Scientist: Which surface of the target does this binder cover? The target is a DUF2789 domain-containing protein from Gammaproteobacteria, and the design is a 74-residue minibinder.

Target sequence: MDTHNHNMMNLFNQLGLKSDEEAITEFITLHPLGDNILLVNAPFWSDAQRHFLSESLQTDGDWTEIIDQLDAQLRANYRR

Starting binder: SLSKEEQKKLLRKRIKELKKIIDKYEALVNKYMALKIAGDEEKAEEVAKQRSGVDIVEYRRARRAAKRELKALD

This is the structural model for those sequences.
Amino acid sequence: MDTHNHNMMNLFNQLGLKSDEEAITEFITLHPLGDNILLVNAPFWSDAQRHFLSESLQTDGDWTEIIDQLDAQLRANYRR
Amino acid sequence: SLSKEEQKKLLRKRIKELKKIIDKYEALVNKYMALKIAGDEEKAEEVAKQRSGVDIVEYRRARRAAKRELKALD
Repeated sequence: MDTHNHNMMNLFNQLGLKSDEEAITEFITLHPLGDNILLVNAPFWSDAQRHFLSESLQTDGDWTEIIDQLDAQLRANYRR
Repeated sequence: SLSKEEQKKLLRKRIKELKKIIDKYEALVNKYMALKIAGDEEKAEEVAKQRSGVDIVEYRRARRAAKRELKALD
């Protein structure tokens, strides 16, 4: 099994997003995610980003743990 | 005490059980969206109630922790 540890900065870079800590914090703050939508269906992803996230989760790949952490952080900031 | 192989077996079982819970929850979220799009507000509300009180964040965290524990035994 893959022993790599992927971090949030690497995930953002893979998604083509600014990946410094300030940019990550800003992204999470600006994109709260409510209970009635799955992460992969959120409207703010590009088609390429959505495909990457969906495929990674479906295959239970190396990115799954960090993607789940992002999911939790986006939902922690949701007020509704 | 449990052998290393017995611990791995229990962890694999727990990981599988947690995946079933998470998959069921996610299917209910998708069903909610489908019902809302179809205009069936009453059934959409019923589906939302079926997943109410499920701490999905904690189930996901538990599954990640079990996978880390399994990897550490190798």

Colleague: It covers the target loop from D35 to L38 and a largely helical, acidic stretch that includes target D60, E65, D68 and D71. All the structures and outcomes here are computed, and none has been measured.

Scientist: Binder N30 rests against target L38, and binder Y32 against target N36. True or false: N30→Y + Y32→N strengthens binding.

Colleague: False; predicted binding gets weaker. The mutant has no reliable placement on the target. Added bulk at position 30 or loss of the ring at 32 could be responsible.

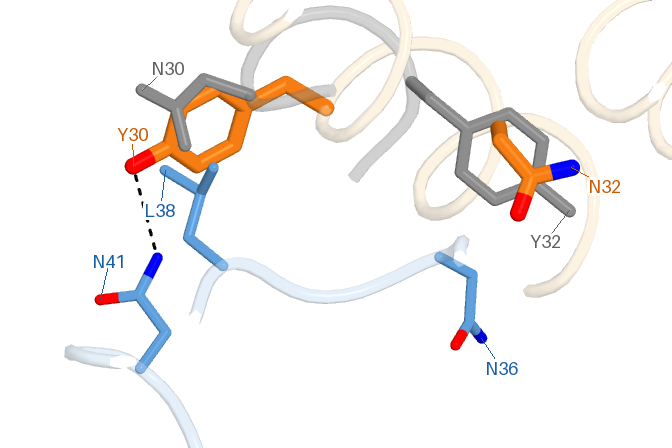
N30→Y + Y32→N near target N36, L38 and N41, with old side chains gray, new ones orange and target residues blue. Each close-up shows one of several predicted models, with close polar atoms joined by dashes; the text counts only contacts that most of the models share.

Scientist: V29, in the binder's first helix, lies against target N36, I37 and L38. Does V29→G give better affinity than the parent sequence has?

Colleague: Yes, far better predicted affinity, and this becomes the parent sequence. G29 only grazes target L38 and N41, and the binder shifts. Binder M33 now meets target N41, binder V57 meets target D68, and binder R51 hydrogen-bonds to the backbone of target N36 in place of its earlier bond to that residue. Binder E26 loosens from target L38, and binder R63 loses its salt bridge to target D60. Removing the side chain probably lets the helices settle into a better overall fit.

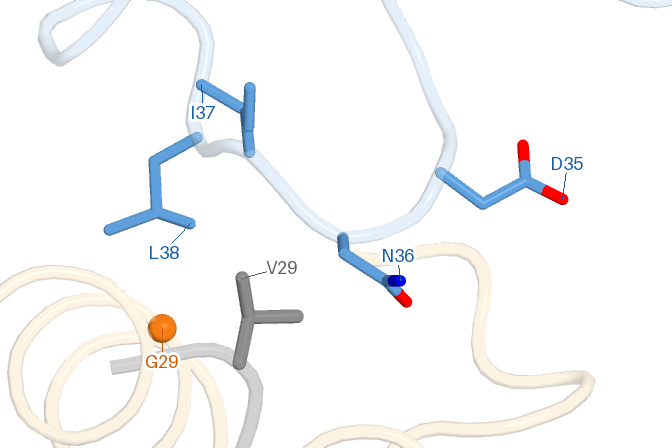
V29→G beside target D35, N36, I37 and L38.

Scientist: So G29 skims the target, while binder loop residue R51 holds the backbone of target D35 and N36. Would G29→E + R51→K make the binder better?

Colleague: Probably not; it looks far worse, with no dependable bound arrangement. Glutamate may crowd the space that glycine frees, and lysine offers fewer hydrogen bonds than arginine, but the effects can't be separated.

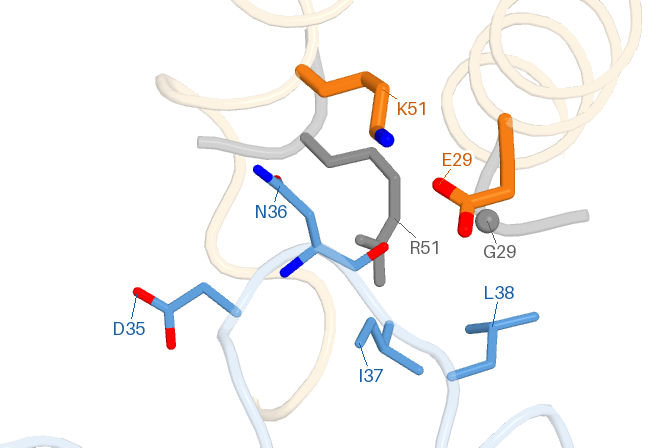
G29→E + R51→K beside target residues D35 to L38.

Scientist: Binder E26 just brushes target L38, and R51 has those two backbone bonds. Should E26→I + R51→D be considered a gain-of-binding mutant?

Colleague: No, the predicted effect is neutral, so the parent sequence stays. I26 still brushes target L38, while D51 loses both bonds and hardly reaches target N36. The arginine seems dispensable here, unless the isoleucine compensates in a way the contacts don't show.

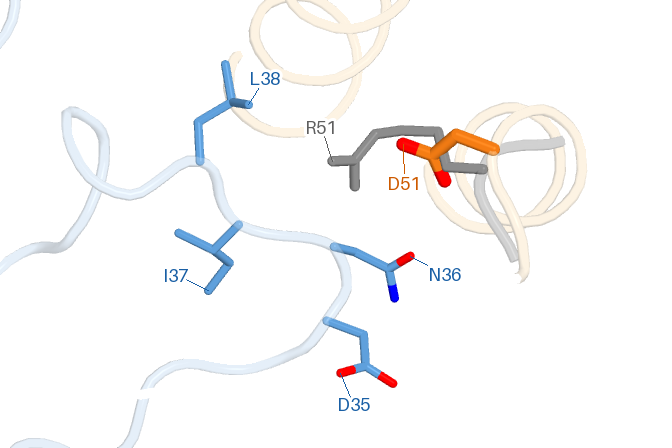
R51→D beside target residues D35 to L38.

Scientist: A48, in the binder's second helix, lightly touches target N36. After A48→S, does the binder bind more or less avidly?

Colleague: Much less avidly, according to the prediction. S48 hydrogen-bonds to target N36 and binder Y25 meets target L38, but binder V57 comes off target D71. The new bond may come at the cost of fit elsewhere in this parent sequence.

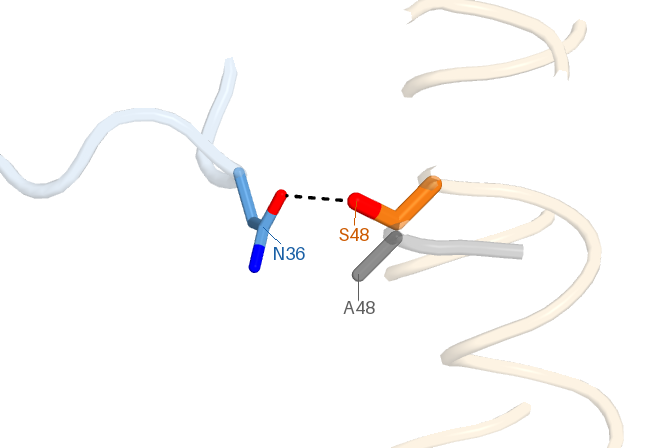
A48→S next to target N36.

Scientist: G53, in the binder's third helix, has no lasting target contact, and E26 still skims target L38. Can E26→I + G53→A be regarded as beneficial?

Colleague: No, it is predicted to be strongly detrimental, and no convincing complex forms. E26→I is tolerated alongside R51→D, so suspicion falls on the alanine.

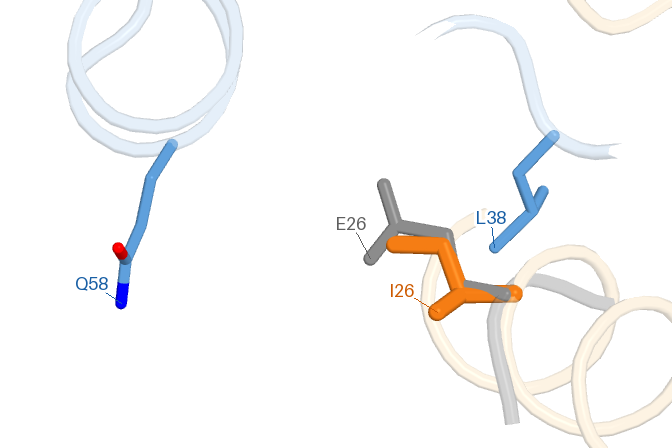
E26→I near target L38 and Q58.

Scientist: Then take that noncontacting glycine alone. True or false: G53→A strengthens binding.

Colleague: False; modelled binding gets far weaker, again without a reliable placement. The alanine is enough to do the damage. No lost contact explains it, though glycine may allow a backbone shape that this parent sequence needs near its loop.

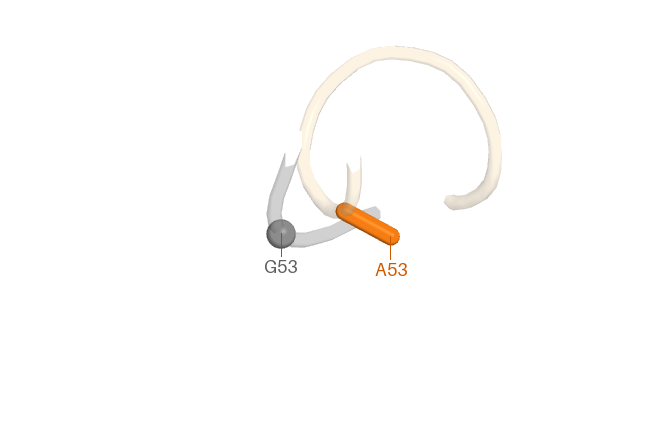
G53→A laid onto the parent sequence's pose, with no target residue close enough to draw.

Scientist: Binder R68, farther along that helix, now only grazes target E65. Does R68→F give better affinity?

Colleague: No, much poorer predicted affinity. F68 finds no steady partner. Binder Y25 gains contact with target L38, and binder R63 and R64 with target D60, but binder R51 loses target D35 and binder V57 loses target D71. A positive charge near this acidic surface may help even without close contact.

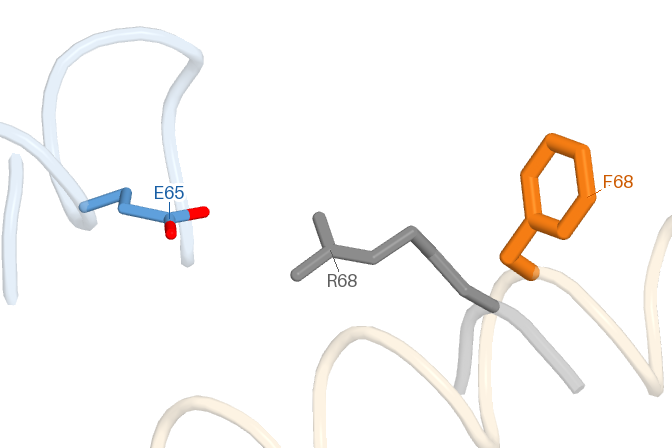
R68→F near target E65.

Scientist: Binder R61 sits at the fringe of target D68, Q69 and A72. Would R61→F make the binder better?

Colleague: Probably not; it looks far worse, and its position on the target is uncertain. Again, a hydrophobic ring seems a poor substitute for a charge beside acidic and polar residues.

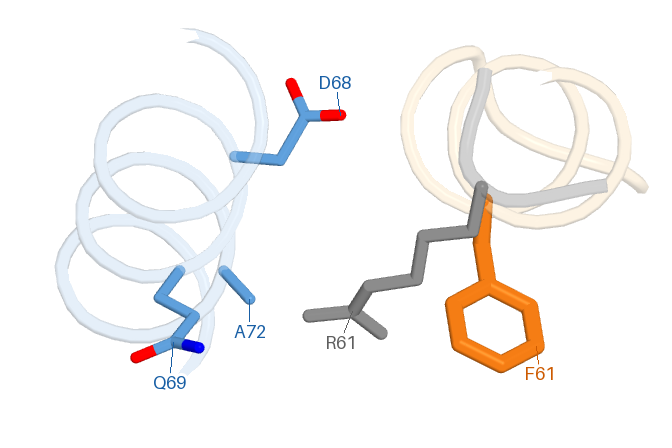
R61→F near target D68, Q69 and A72.

Scientist: Binder V57 nestles against target D68 and D71. Binder R60 lies against target L57 and forms a salt bridge with target D68. Should V57→K + R60→Y be considered a gain-of-binding mutant?

Colleague: No, it is predicted to lose a great deal of binding, with no trustworthy pose. Tyrosine cannot keep the salt bridge, and lysine may fit poorly in the compact valine's place despite its suitable charge. Either could be to blame.

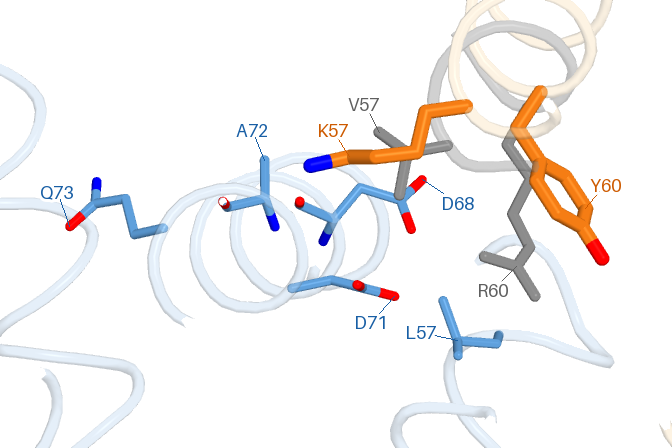
V57→K + R60→Y laid onto the parent sequence's pose, near target L57, D68 and D71.

Scientist: Back to binder A48 and its light touch on target N36. After A48→Q, is binding more or less avid?

Colleague: Much less avid in the prediction, with no settled binding position. Glutamine is probably too long for a site so near the target loop, although size is unlikely to be everything, since small serine also hurts this parent sequence.

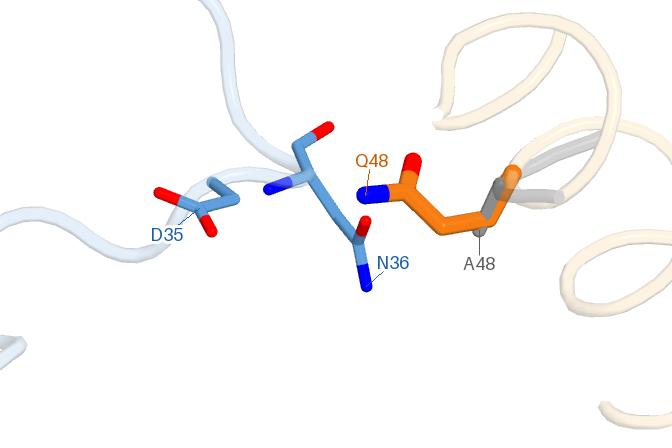
A48→Q laid onto the parent sequence's pose, near target D35 and N36.

Scientist: Binder R51 bonds to the target loop's backbone, while binder R64 lies on target T64 and E65 and pairs with target D68. Can R51→L + R64→Y be regarded as beneficial?

Colleague: No, the computed effect is strongly detrimental. L51 rests on target L38 and Y64 on target E65, without the backbone bonds or salt bridge. Binder I56 and R63 gain contacts, but binder N30, Y32 and M33 lose theirs with target N41, N36 and I37, respectively. Since an earlier mutant tolerates losing R51, the missing R64 salt bridge is a plausible cause, though leucine may contribute.

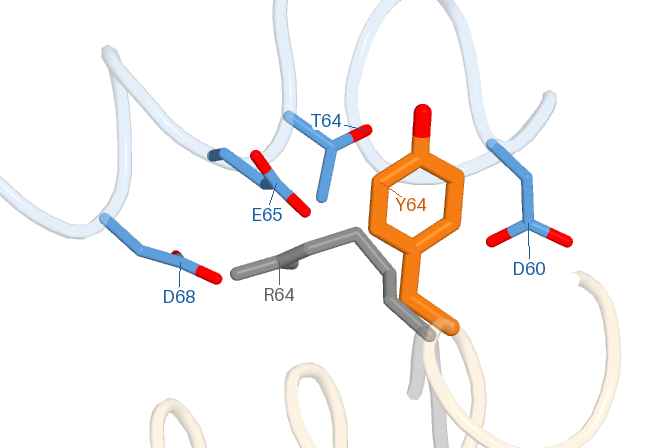
R64→Y near target D60, T64, E65 and D68.

Scientist: Binder R60 engages target L57 and D68, with R61 at the edge of target D68, Q69 and A72. True or false: R60→K + R61→M strengthens binding.

Colleague: False; expected binding gets far weaker, and no clear pose emerges. Lysine keeps the charge but lacks arginine's broad hydrogen-bonding tip, while methionine drops the charge altogether. Either loss may matter.

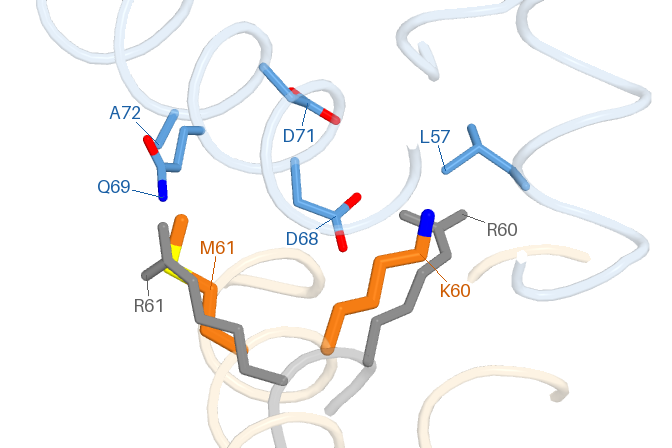
R60→K + R61→M near target L57, D68, Q69, D71 and A72.

Scientist: Binder R51 holds the backbone of target D35 and N36, and G53 has no stable partner. Does R51→Y + G53→A give better affinity?

Colleague: Yes, better predicted affinity, and both mutations enter the parent sequence. Y51 lies against target N36 and hydrogen-bonds to its backbone, while A53 makes a backbone-to-backbone bond with target D35. The backbone of binder A48 bonds to target N36, and binder R63 regains target D60. Since G53→A alone is harmful, tyrosine probably reseats the loop so that alanine fits.

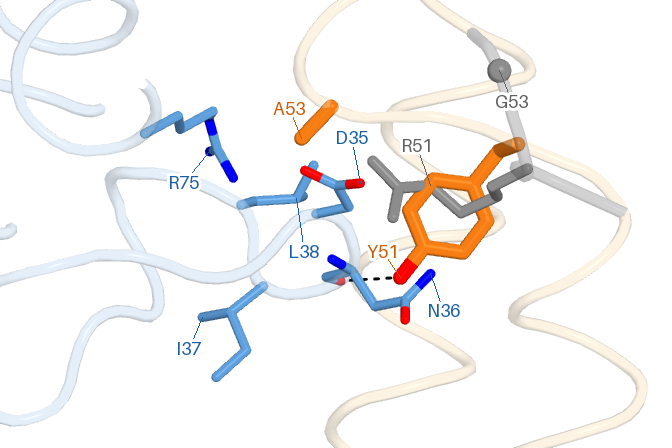
R51→Y + G53→A near target residues D35 to L38 and R75.

Scientist: Binder A48 now both bonds to and rests against target N36, while binder V54 scarcely reaches target D35 and R75. Would A48→S + V54→R make the binder better?

Colleague: Probably, yes; the prediction improves, and this becomes the parent sequence. R54 lies against target D35 and R75, adding a salt bridge and a backbone hydrogen bond to that aspartate. Binder S52 and A53 add bonds to it too, and S48 stays against target N36 without the backbone bond. The network around target D35 is a likely reason, but neither mutation is tested alone in this setting.

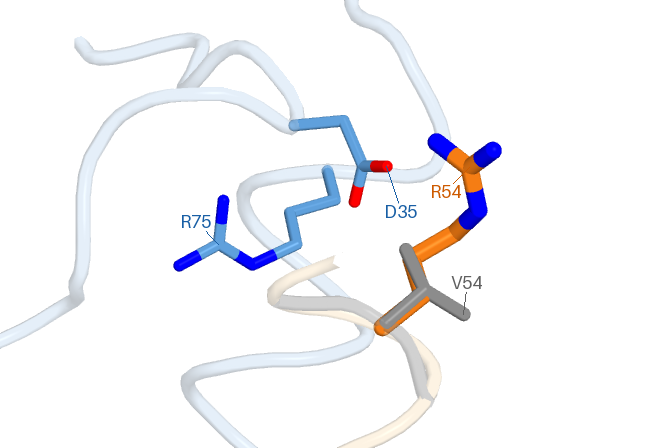
V54→R beside target D35 and R75.

Scientist: Binder A53 now presses against target D35 and bonds to it through the backbone. Should A53→G be considered a gain-of-binding mutant?

Colleague: No, predicted binding is about unchanged, so alanine stays. G53 keeps the backbone bonds and adds one to target R75. Binder Y32 bonds to target N36 as binder S48 slips off it, and binder Y51 and I56 meet target L38. The backbone at position 53 now seems to matter more than the methyl group.

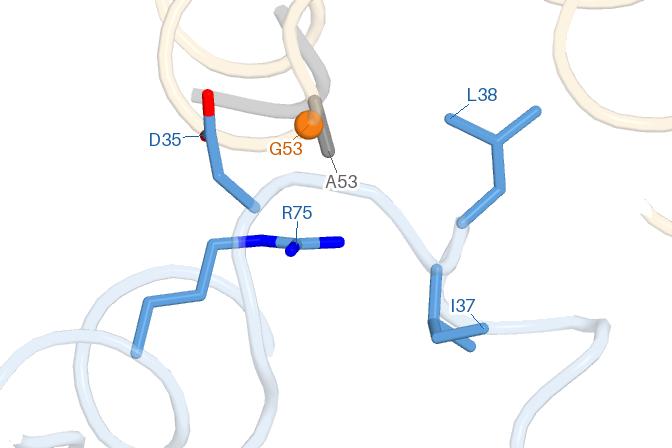
A53→G near target D35, I37, L38 and R75.

Scientist: Which design is best overall?

Colleague: The one carrying V29→G + A48→S + R51→Y + G53→A + V54→R. It is predicted to bind far better than the starting binder, with a confidently modelled interface.

Final binder: SLSKEEQKKLLRKRIKELKKIIDKYEALGNKYMALKIAGDEEKAEEVSKQYSARDIVEYRRARRAAKRELKALD

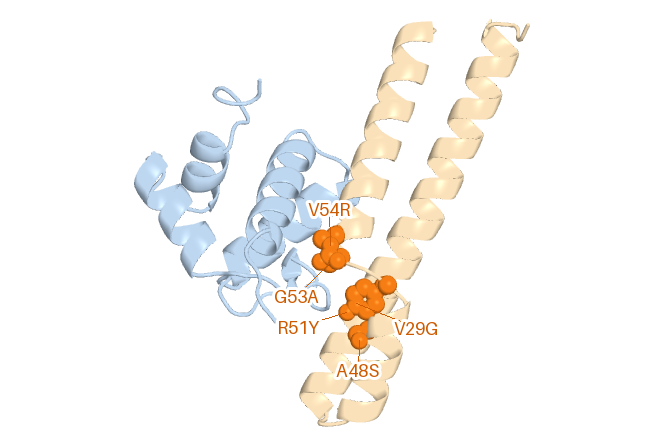
The final complex, with the target pale blue, the binder pale orange and side chains that differ from the start as orange spheres.

Scientist: What does this target want from a binder?

Colleague: Around its loop, the predictions favor a close fit with plenty of hydrogen bonds. That means glycine at binder position 29, with binder N30 and M33 against target N41, and the rings of binder Y32 and Y51 against target N36. Binder S52, the backbone at 53 and a positive R54 surround target D35.

Along the acidic stretch, they favor a compact V57 among long, positive binder side chains: R60 for target D68 and D71, R64 for target D68, and R63 and K67 for target D60.

They disfavor swapping the third helix's arginines for aromatic residues, even at peripheral positions 61 and 68, and putting a long side chain like glutamine at binder position 48. Small changes near the binder's loop depend on their neighbors: A48→S and G53→A each look harmful alone, yet both belong to the best predicted design.